# Replacements in a minibinder against a Blepharisma stoltei protein-tyrosine-phosphatase

The target, a protein-tyrosine-phosphatase from Blepharisma stoltei: MVDLDEANNYFGFYYEPMHEIEQGLYLGCMRAAECEELLRAHNIKYIVQALESQYTERFDWITYHFVEIWDNPYQDLAKHLPSALQFIHQHLSAGENVLVHCAAGISRSSSIVIAYLMGKHLIDFYQAFDRVSSKRSCVSPNFGFRKQLKDTGEQQLRTYLILP

The starting 92-residue minibinder: SQLLSYKLMYQEILNALLDMPPEEQKEFAEPMSKLLMGIVISFAAYLKQQGLDPEDYGLDEENIADAESGDPEKMIKFLKKQVAELEKRLKQ

Modelled complex:
Amino acid sequence: MVDLDEANNYFGFYYEPMHEIEQGLYLGCMRAAECEELLRAHNIKYIVQALESQYTERFDWITYHFVEIWDNPYQDLAKHLPSALQFIHQHLSAGENVLVHCAAGISRSSSIVIAYLMGKHLIDFYQAFDRVSSKRSCVSPNFGFRKQLKDTGEQQLRTYLILP
Amino acid sequence: SQLLSYKLMYQEILNALLDMPPEEQKEFAEPMSKLLMGIVISFAAYLKQQGLDPEDYGLDEENIADAESGDPEKMIKFLKKQVAELEKRLKQ
């Protein structure tokens, strides 16, 4: 049995609320997005927020891109990818740090990050998933999001990165 | 609200486990249990800061053992209870 007080000291290091997937690109949960100290420590100035609504506290020094999406297989992820990927790429290319998050950092936000890597590196879904999961092992896009990413494909996703 | 944030985090983990066929659930249960325990610890700390008893919110030793277990069936049981408990309180 885990003592919550003792576990807090111990499990505070078990799973970071966000992980750096590649230089400047972070993937995380609501705990990360609501932690001013963490965001400042990692110089996060841009957040892609993939939630049903804008539930979290918003900081006036951060620029937000909101993706209104429920975590279920029948939600249309693909329609959001052009604007979300353009936002990510624009700011990463400028040398800025971007956090992509949803509630737990498992499905919605990981799908967007996977899509970004697919387009940026021209790799398929499985290759991108492998890269993301090597940094954040809990990622698991739902079945519908996986299908949409595979159906869209890396070539199409890359075209979103070069949009003005 | 913080209660809504924790409910949404629990719900996403629950969704992920339920999206998997049973044979795949076991493979992902360990990283999910680590993430889940991070959330449980954070929630308990938040409740204590508010002067509330985590056990009143379903965070007793027996339920936490289910969350930590790495057993998909026990973790799903814990998550369903947590989501239901928080939904009830959010409607108050």

All structures and binding outcomes here were computed predictions, with no affinity measurements behind them.

## E12K+F28L

The predicted effect of E12K+F28L on binding was strongly unfavorable. The binder's E12, on helix 1, had reached into the target's phosphate-binding loop, hydrogen-bonding to the backbone of A103, A104, I106 and S107 and forming a salt bridge with R108, despite the like charge of D71 nearby. F28, on binder helix 2, had only grazed target V139. The mutant could not be placed reliably on the target. Reversing the charge in a pocket suited to an anion was the likelier cause, though the pair did not separate the two replacements.

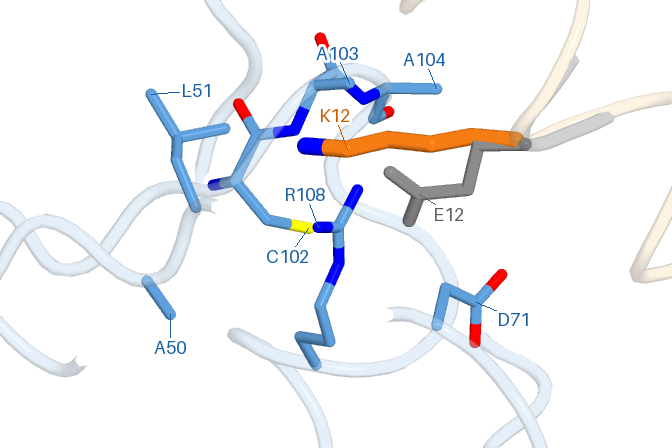
E12K laid onto the earlier pose near target D71, A103, A104 and R108, with the old side chain gray, the new one orange and target residues blue. Only one of the repeated predictions is pictured each time, with dashes for its possible hydrogen bonds; the text counts only contacts that most of the models share.

## L35V+E68K

With L35V+E68K, the binder's modelled hold on the target was stronger, and this mutant became the incumbent, the best design so far. On helix 2, L35 had rested against target Y15, I106 and C138; the shorter valine kept Y15 and C138 but lost I106. Position 68, on helix 3, made no lasting contact as either residue. The binder also lost D19's salt bridge to target R146, P31's packing on C138 and K34's on Y15, so the contacts did not explain the gain.

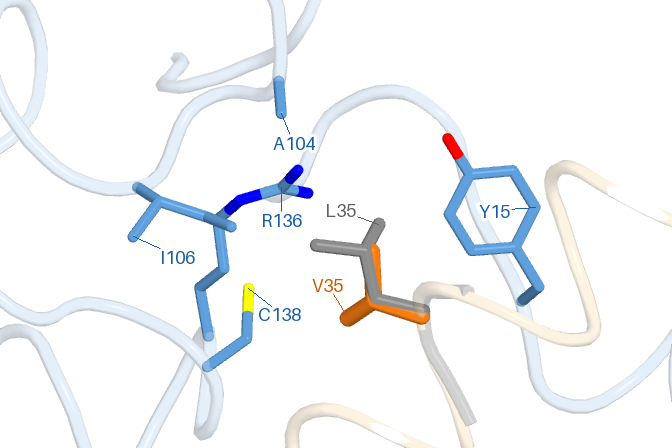
L35V beside target Y15, I106 and C138.

## S5N

S5N was predicted to enhance affinity and was carried forward. In the incumbent, S5 on helix 1 only packed against target M30, having lost a hydrogen bond to E34 present in the starting model. Asparagine kept M30 and made that bond, probably helped by its longer reach. The binder's M9 and P31 also regained their packing on target M30 and C138, respectively.

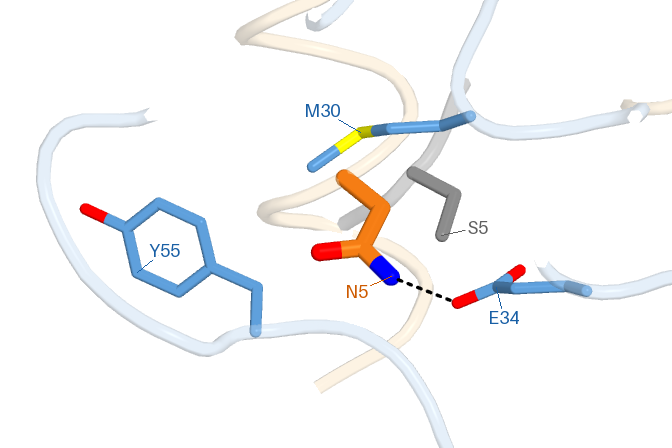
S5N with target M30, E34 and Y55.

## E12K+I41P

The computed effect of E12K+I41P was sharply unfavorable, and no dependable complex emerged. Lysine again replaced the carboxylate that had paired with target R108. Proline replaced an isoleucine lying against target A7 and N8, and, lacking a backbone NH, may also have distorted helix 2. Either could have done the damage.

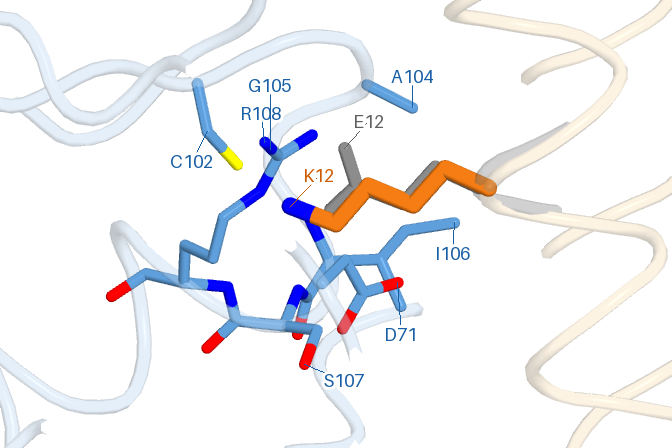
E12K laid onto the earlier pose among target A104, I106, S107 and R108.

## P31A

In the P31A mutant, the predicted hold was weaker. The proline ring, on helix 2, had packed against target S137 and C138, whereas alanine merely brushed S137. Binder F28 picked up target S140, and M32 picked up I106 and C138, but these apparently did not make up for the ring's fit.

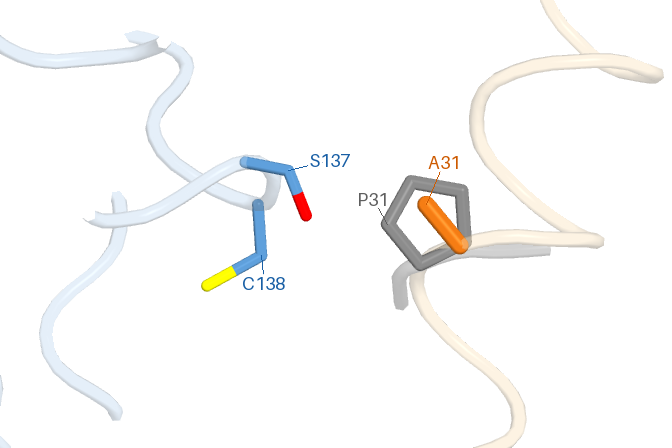
P31A next to target S137 and C138.

## S42K

S42K came out as strongly affinity-reducing in the prediction. The small serine on helix 2 had sat against target R31. Lysine still touched that arginine but brought a positive charge close to it, and binder M9 lost its packing on target M30 and A103. Repulsion, perhaps with added bulk, seemed to have disturbed the fit as far as helix 1.

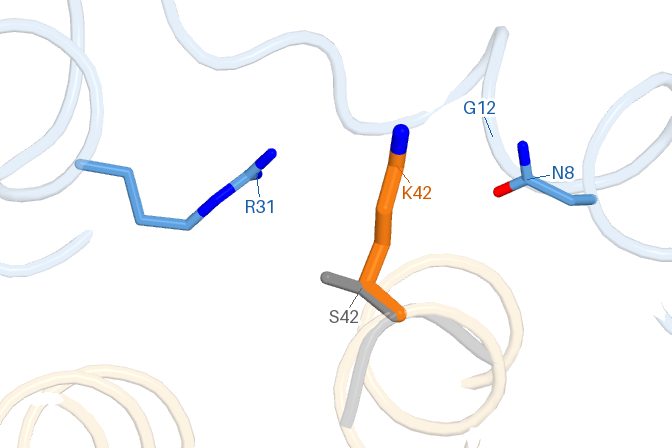
S42K near target N8, G12 and R31, with the old binder laid onto the new pose.

## E61S

E61S had essentially no predicted effect on binding and was not kept. The glutamate, on helix 3, had packed against target V2, while serine only skimmed M1 and V2. That contact with the target's N-terminus appeared to be worth little.

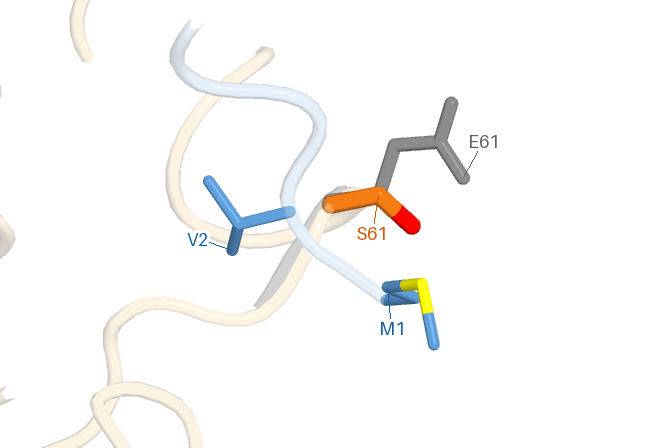
E61S by target M1 and V2.

## E12M+I64P

With E12M+I64P, the modelled hold was far weaker, and the binder found no convincing position. Methionine roughly matched glutamate in length but offered no charge for target R108 and no good acceptor for the loop's backbone. I64 had touched target V2, and proline there risked breaking helix 3, so the loss could not be pinned on position 12 alone.

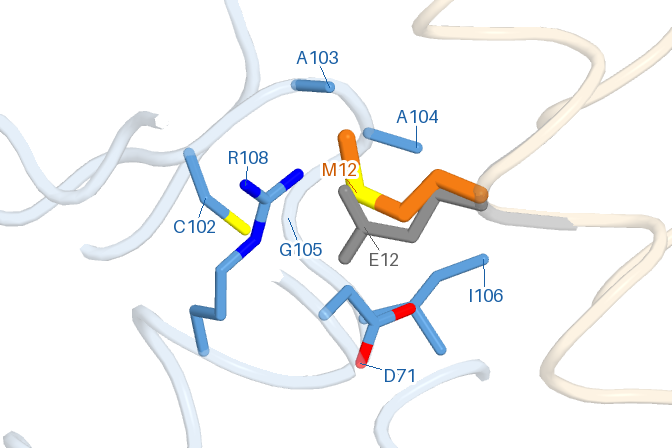
E12M laid onto the earlier pose near target A103, A104, I106 and R108.

## N5K

N5K was computed to enhance affinity, giving a new incumbent. Lysine replaced asparagine's hydrogen bond to target E34 with a salt bridge and packed against M30, E34 and Y55. Binder L4 lost its packing on Y55, and E12 its packing on A103, though E12's hydrogen bonds held. A long aliphatic stem with a positive tip seemed well matched to hydrophobic residues bordered by an acid.

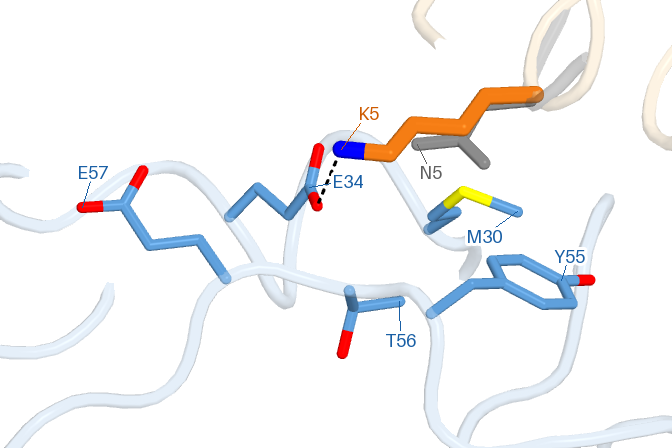
N5K with target M30, E34 and Y55.

## I41L

The predicted effect of I41L was negligible, and isoleucine stayed. In the incumbent, this helix 2 residue only just reached target L4 and A7; leucine packed against both and against N8. Closer contact with this N-terminal stretch brought no evident return.

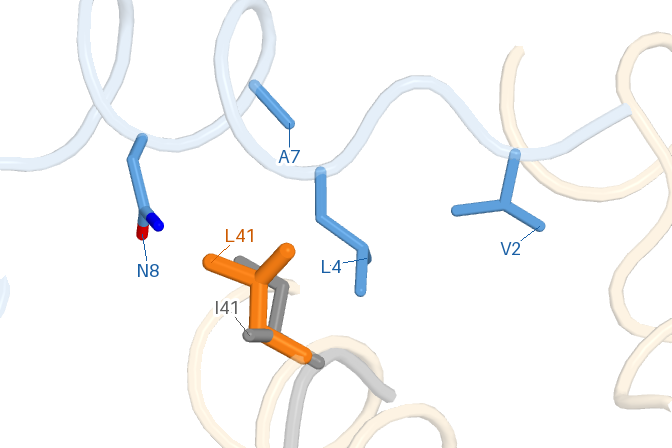
I41L against target L4, A7 and N8.

## E12L+K34E

In the E12L+K34E mutant, the predicted hold was much weaker, with no trustworthy binding mode. Leucine could make none of E12's polar interactions with the target loop and R108. On helix 2, K34 had lain against target Y14 and Y15, and the shorter, oppositely charged glutamate may have added to the loss.

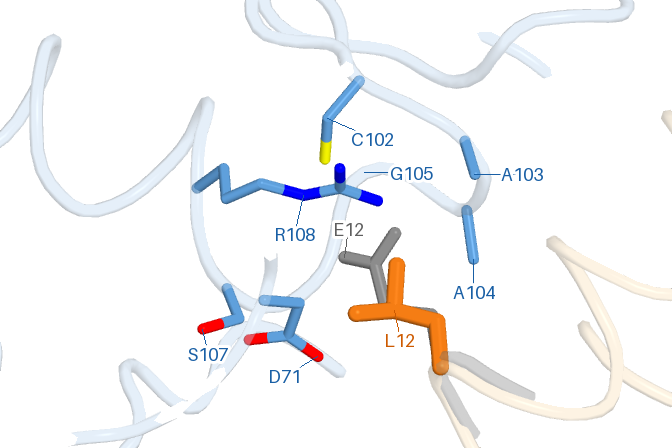
E12L laid onto the earlier pose near target A103, A104, S107 and R108.

## D53E

D53E was predicted to be affinity-neutral and was left behind. This aspartate, in a binder loop, had made only glancing contact with target M1, and glutamate made nothing persistent. A conservative change at the margin had little to disturb.

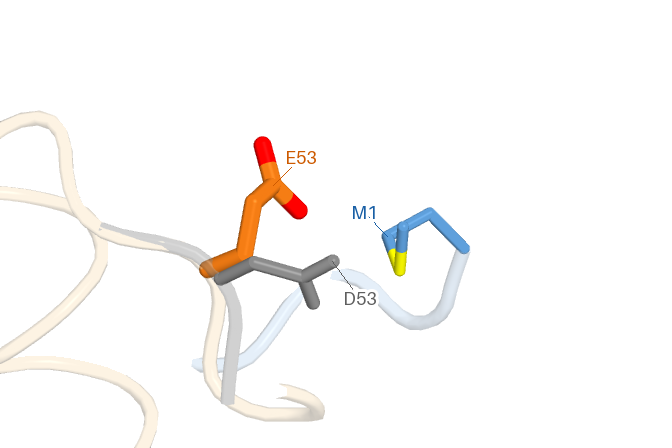
D53E near target M1.

## I39R+D53M

The modelled effect of I39R+D53M was heavily unfavorable. I39, on helix 2, had lightly touched target R31. Arginine gained a hydrogen bond to the backbone of target A104 but put its charge near both R31 and R136. Binder P31 lost its packing on target C138, and K34 on Y15. Since M53 had no stable target contact, repulsion at position 39 was the more plausible cause, echoing S42K, though it was not tested alone.

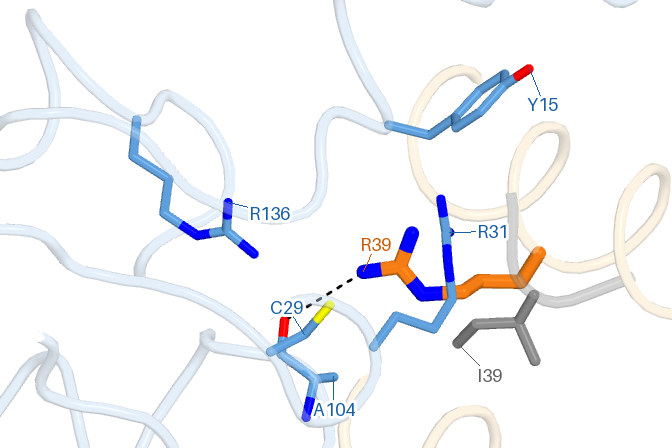
I39R among target R31, A104 and R136.

## K5S+K26R

With K5S+K26R, the computed hold was weaker. Serine kept target M30 but gave up the E34 salt bridge and the packing on E34 and Y55. Position 26, on helix 2, stayed clear of the target as either residue. The result agreed with the earlier single replacements at position 5, where asparagine beat serine and lysine beat asparagine.

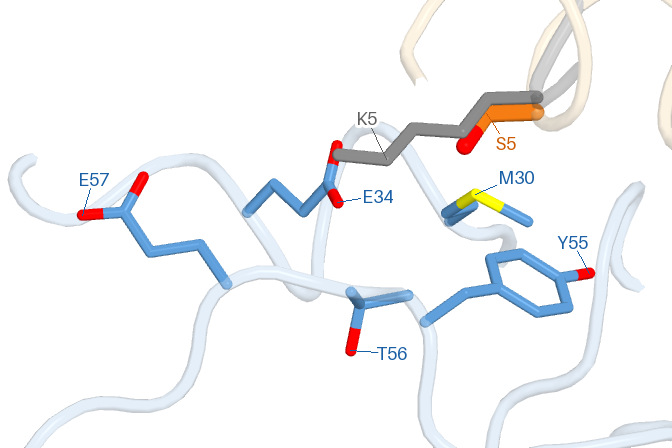
K5S with target M30, E34 and Y55.

## E12A+G38E

E12A+G38E was predicted to reduce affinity severely and gave no credible complex. Alanine removed the carboxylate from the target's pocket. G38, on helix 2, had been just in touch with target R31, and glutamate there, whether it attracted the arginine or crowded it, did not rescue the mutant. Positive, hydrophobic and small residues at position 12 had now all fared alike with different partners, pointing to the lost glutamate as the common cause.

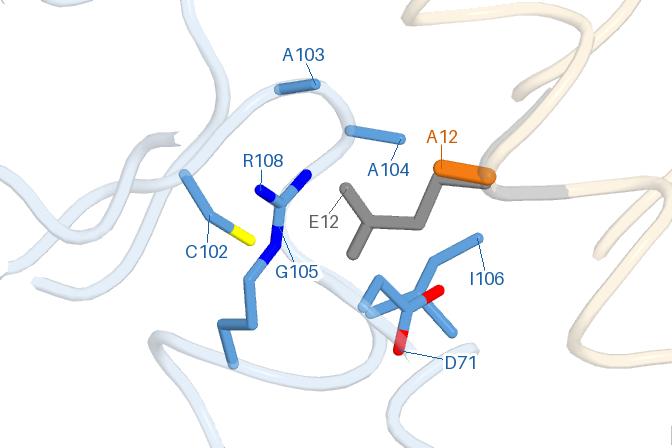
E12A laid onto the earlier pose near target A103, A104, I106 and R108.

## I13V+F28K

The predicted effect of I13V+F28K was favorable, and both replacements entered the incumbent. Valine on helix 1 preserved isoleucine's packing against target I106. F28 had by now been resting on target F129; lysine instead hydrogen-bonded to S133 and to the backbone of S137 and V139, whose carbonyls would suit an ammonium group. Binder E24 gained a hydrogen bond to target S140 and a salt bridge to R146, and M32 packed on I106. The new polar network was a reasonable explanation, but neither replacement was isolated.

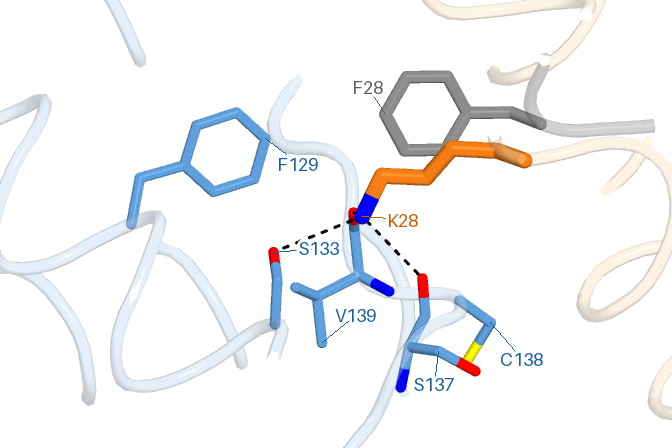
F28K with target F129, S133, S137 and V139.

## M20L+K48M

In the M20L+K48M mutant, the modelled hold was about the same, and the incumbent stood. M20, in a binder loop, had grazed target S140, and leucine grazed S140 and R146. Position 48, on helix 2, never settled against the target. Binder E24 lost its bonds to target S140 and R146, and K28 its bond to S133, which cautioned against crediting those particular bonds with the previous gain.

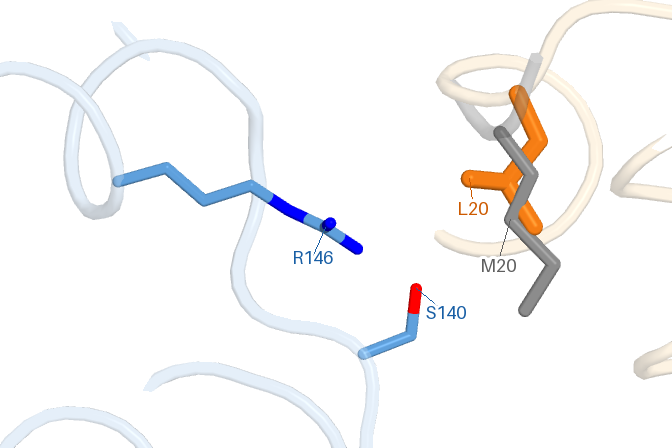
M20L near target S140 and R146.

## L8M

L8M was computed to be affinity-neutral and was not adopted. Both side chains, on helix 1, packed against target E52 and Y55, and binder L4 regained its contact with Y55. The site appeared to accept either aliphatic shape.

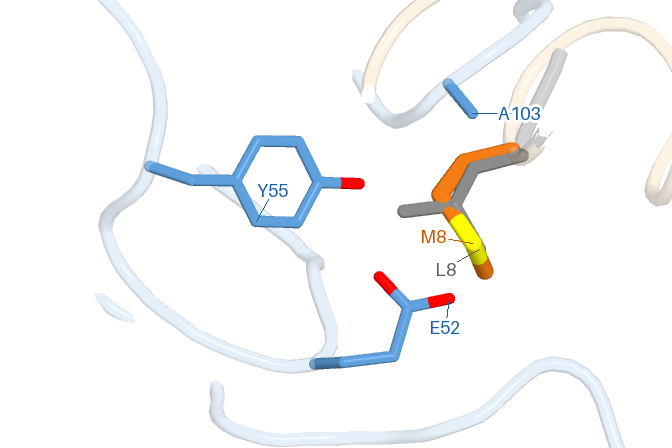
L8M beside target E52 and Y55.

## The final design

The overall best was the incumbent established by I13V+F28K. It differed from the start by S5K+I13V+F28K+L35V+E68K and was predicted to bind far better, with a confidently modelled interface.

Its sequence: SQLLKYKLMYQEVLNALLDMPPEEQKEKAEPMSKVLMGIVISFAAYLKQQGLDPEDYGLDEENIADAKSGDPEKMIKFLKKQVAELEKRLKQ

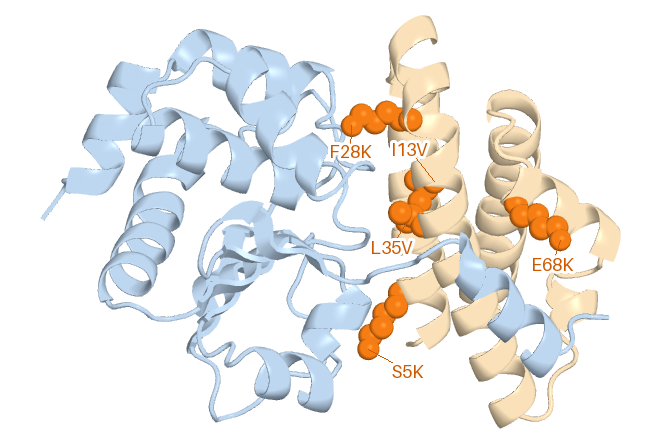
The final complex, with the target pale blue, the binder pale orange and side chains that differ from the start as orange spheres.

## What the target wanted from a binder

The predictions favored, above all, glutamate at binder position 12, facing target R108 and the backbone of A103, A104, I106 and S107. Every mutant without it lost a reliable binding mode, although each carried another replacement too. Along the same helix, they favored lysine at position 5 for target E34, M30 and Y55, and accepted leucine or methionine at 8. Binder M9 and V13 covered target A103 and I106, while N15 and D19, never varied, hydrogen-bonded to D71 and F143, respectively.

On helix 2, the favored design had proline at 31 against target S137 and C138, with M32 on I106 and the compact V35 on C138. Lysine at 28 supplied a donor for the backbone of target S137 and V139. Both V35 and K28 arrived in pairs, so their individual worth remained uncertain.

The predictions argued against positive charge near target R31 and R136, directly at binder position 42 and probably at 39, and against trimming P31 to alanine. New helical prolines appeared only alongside E12 replacements and could not be judged separately. Adjusting contacts with the target's N-terminus, through I41L, D53E or E61S, offered no predicted gain.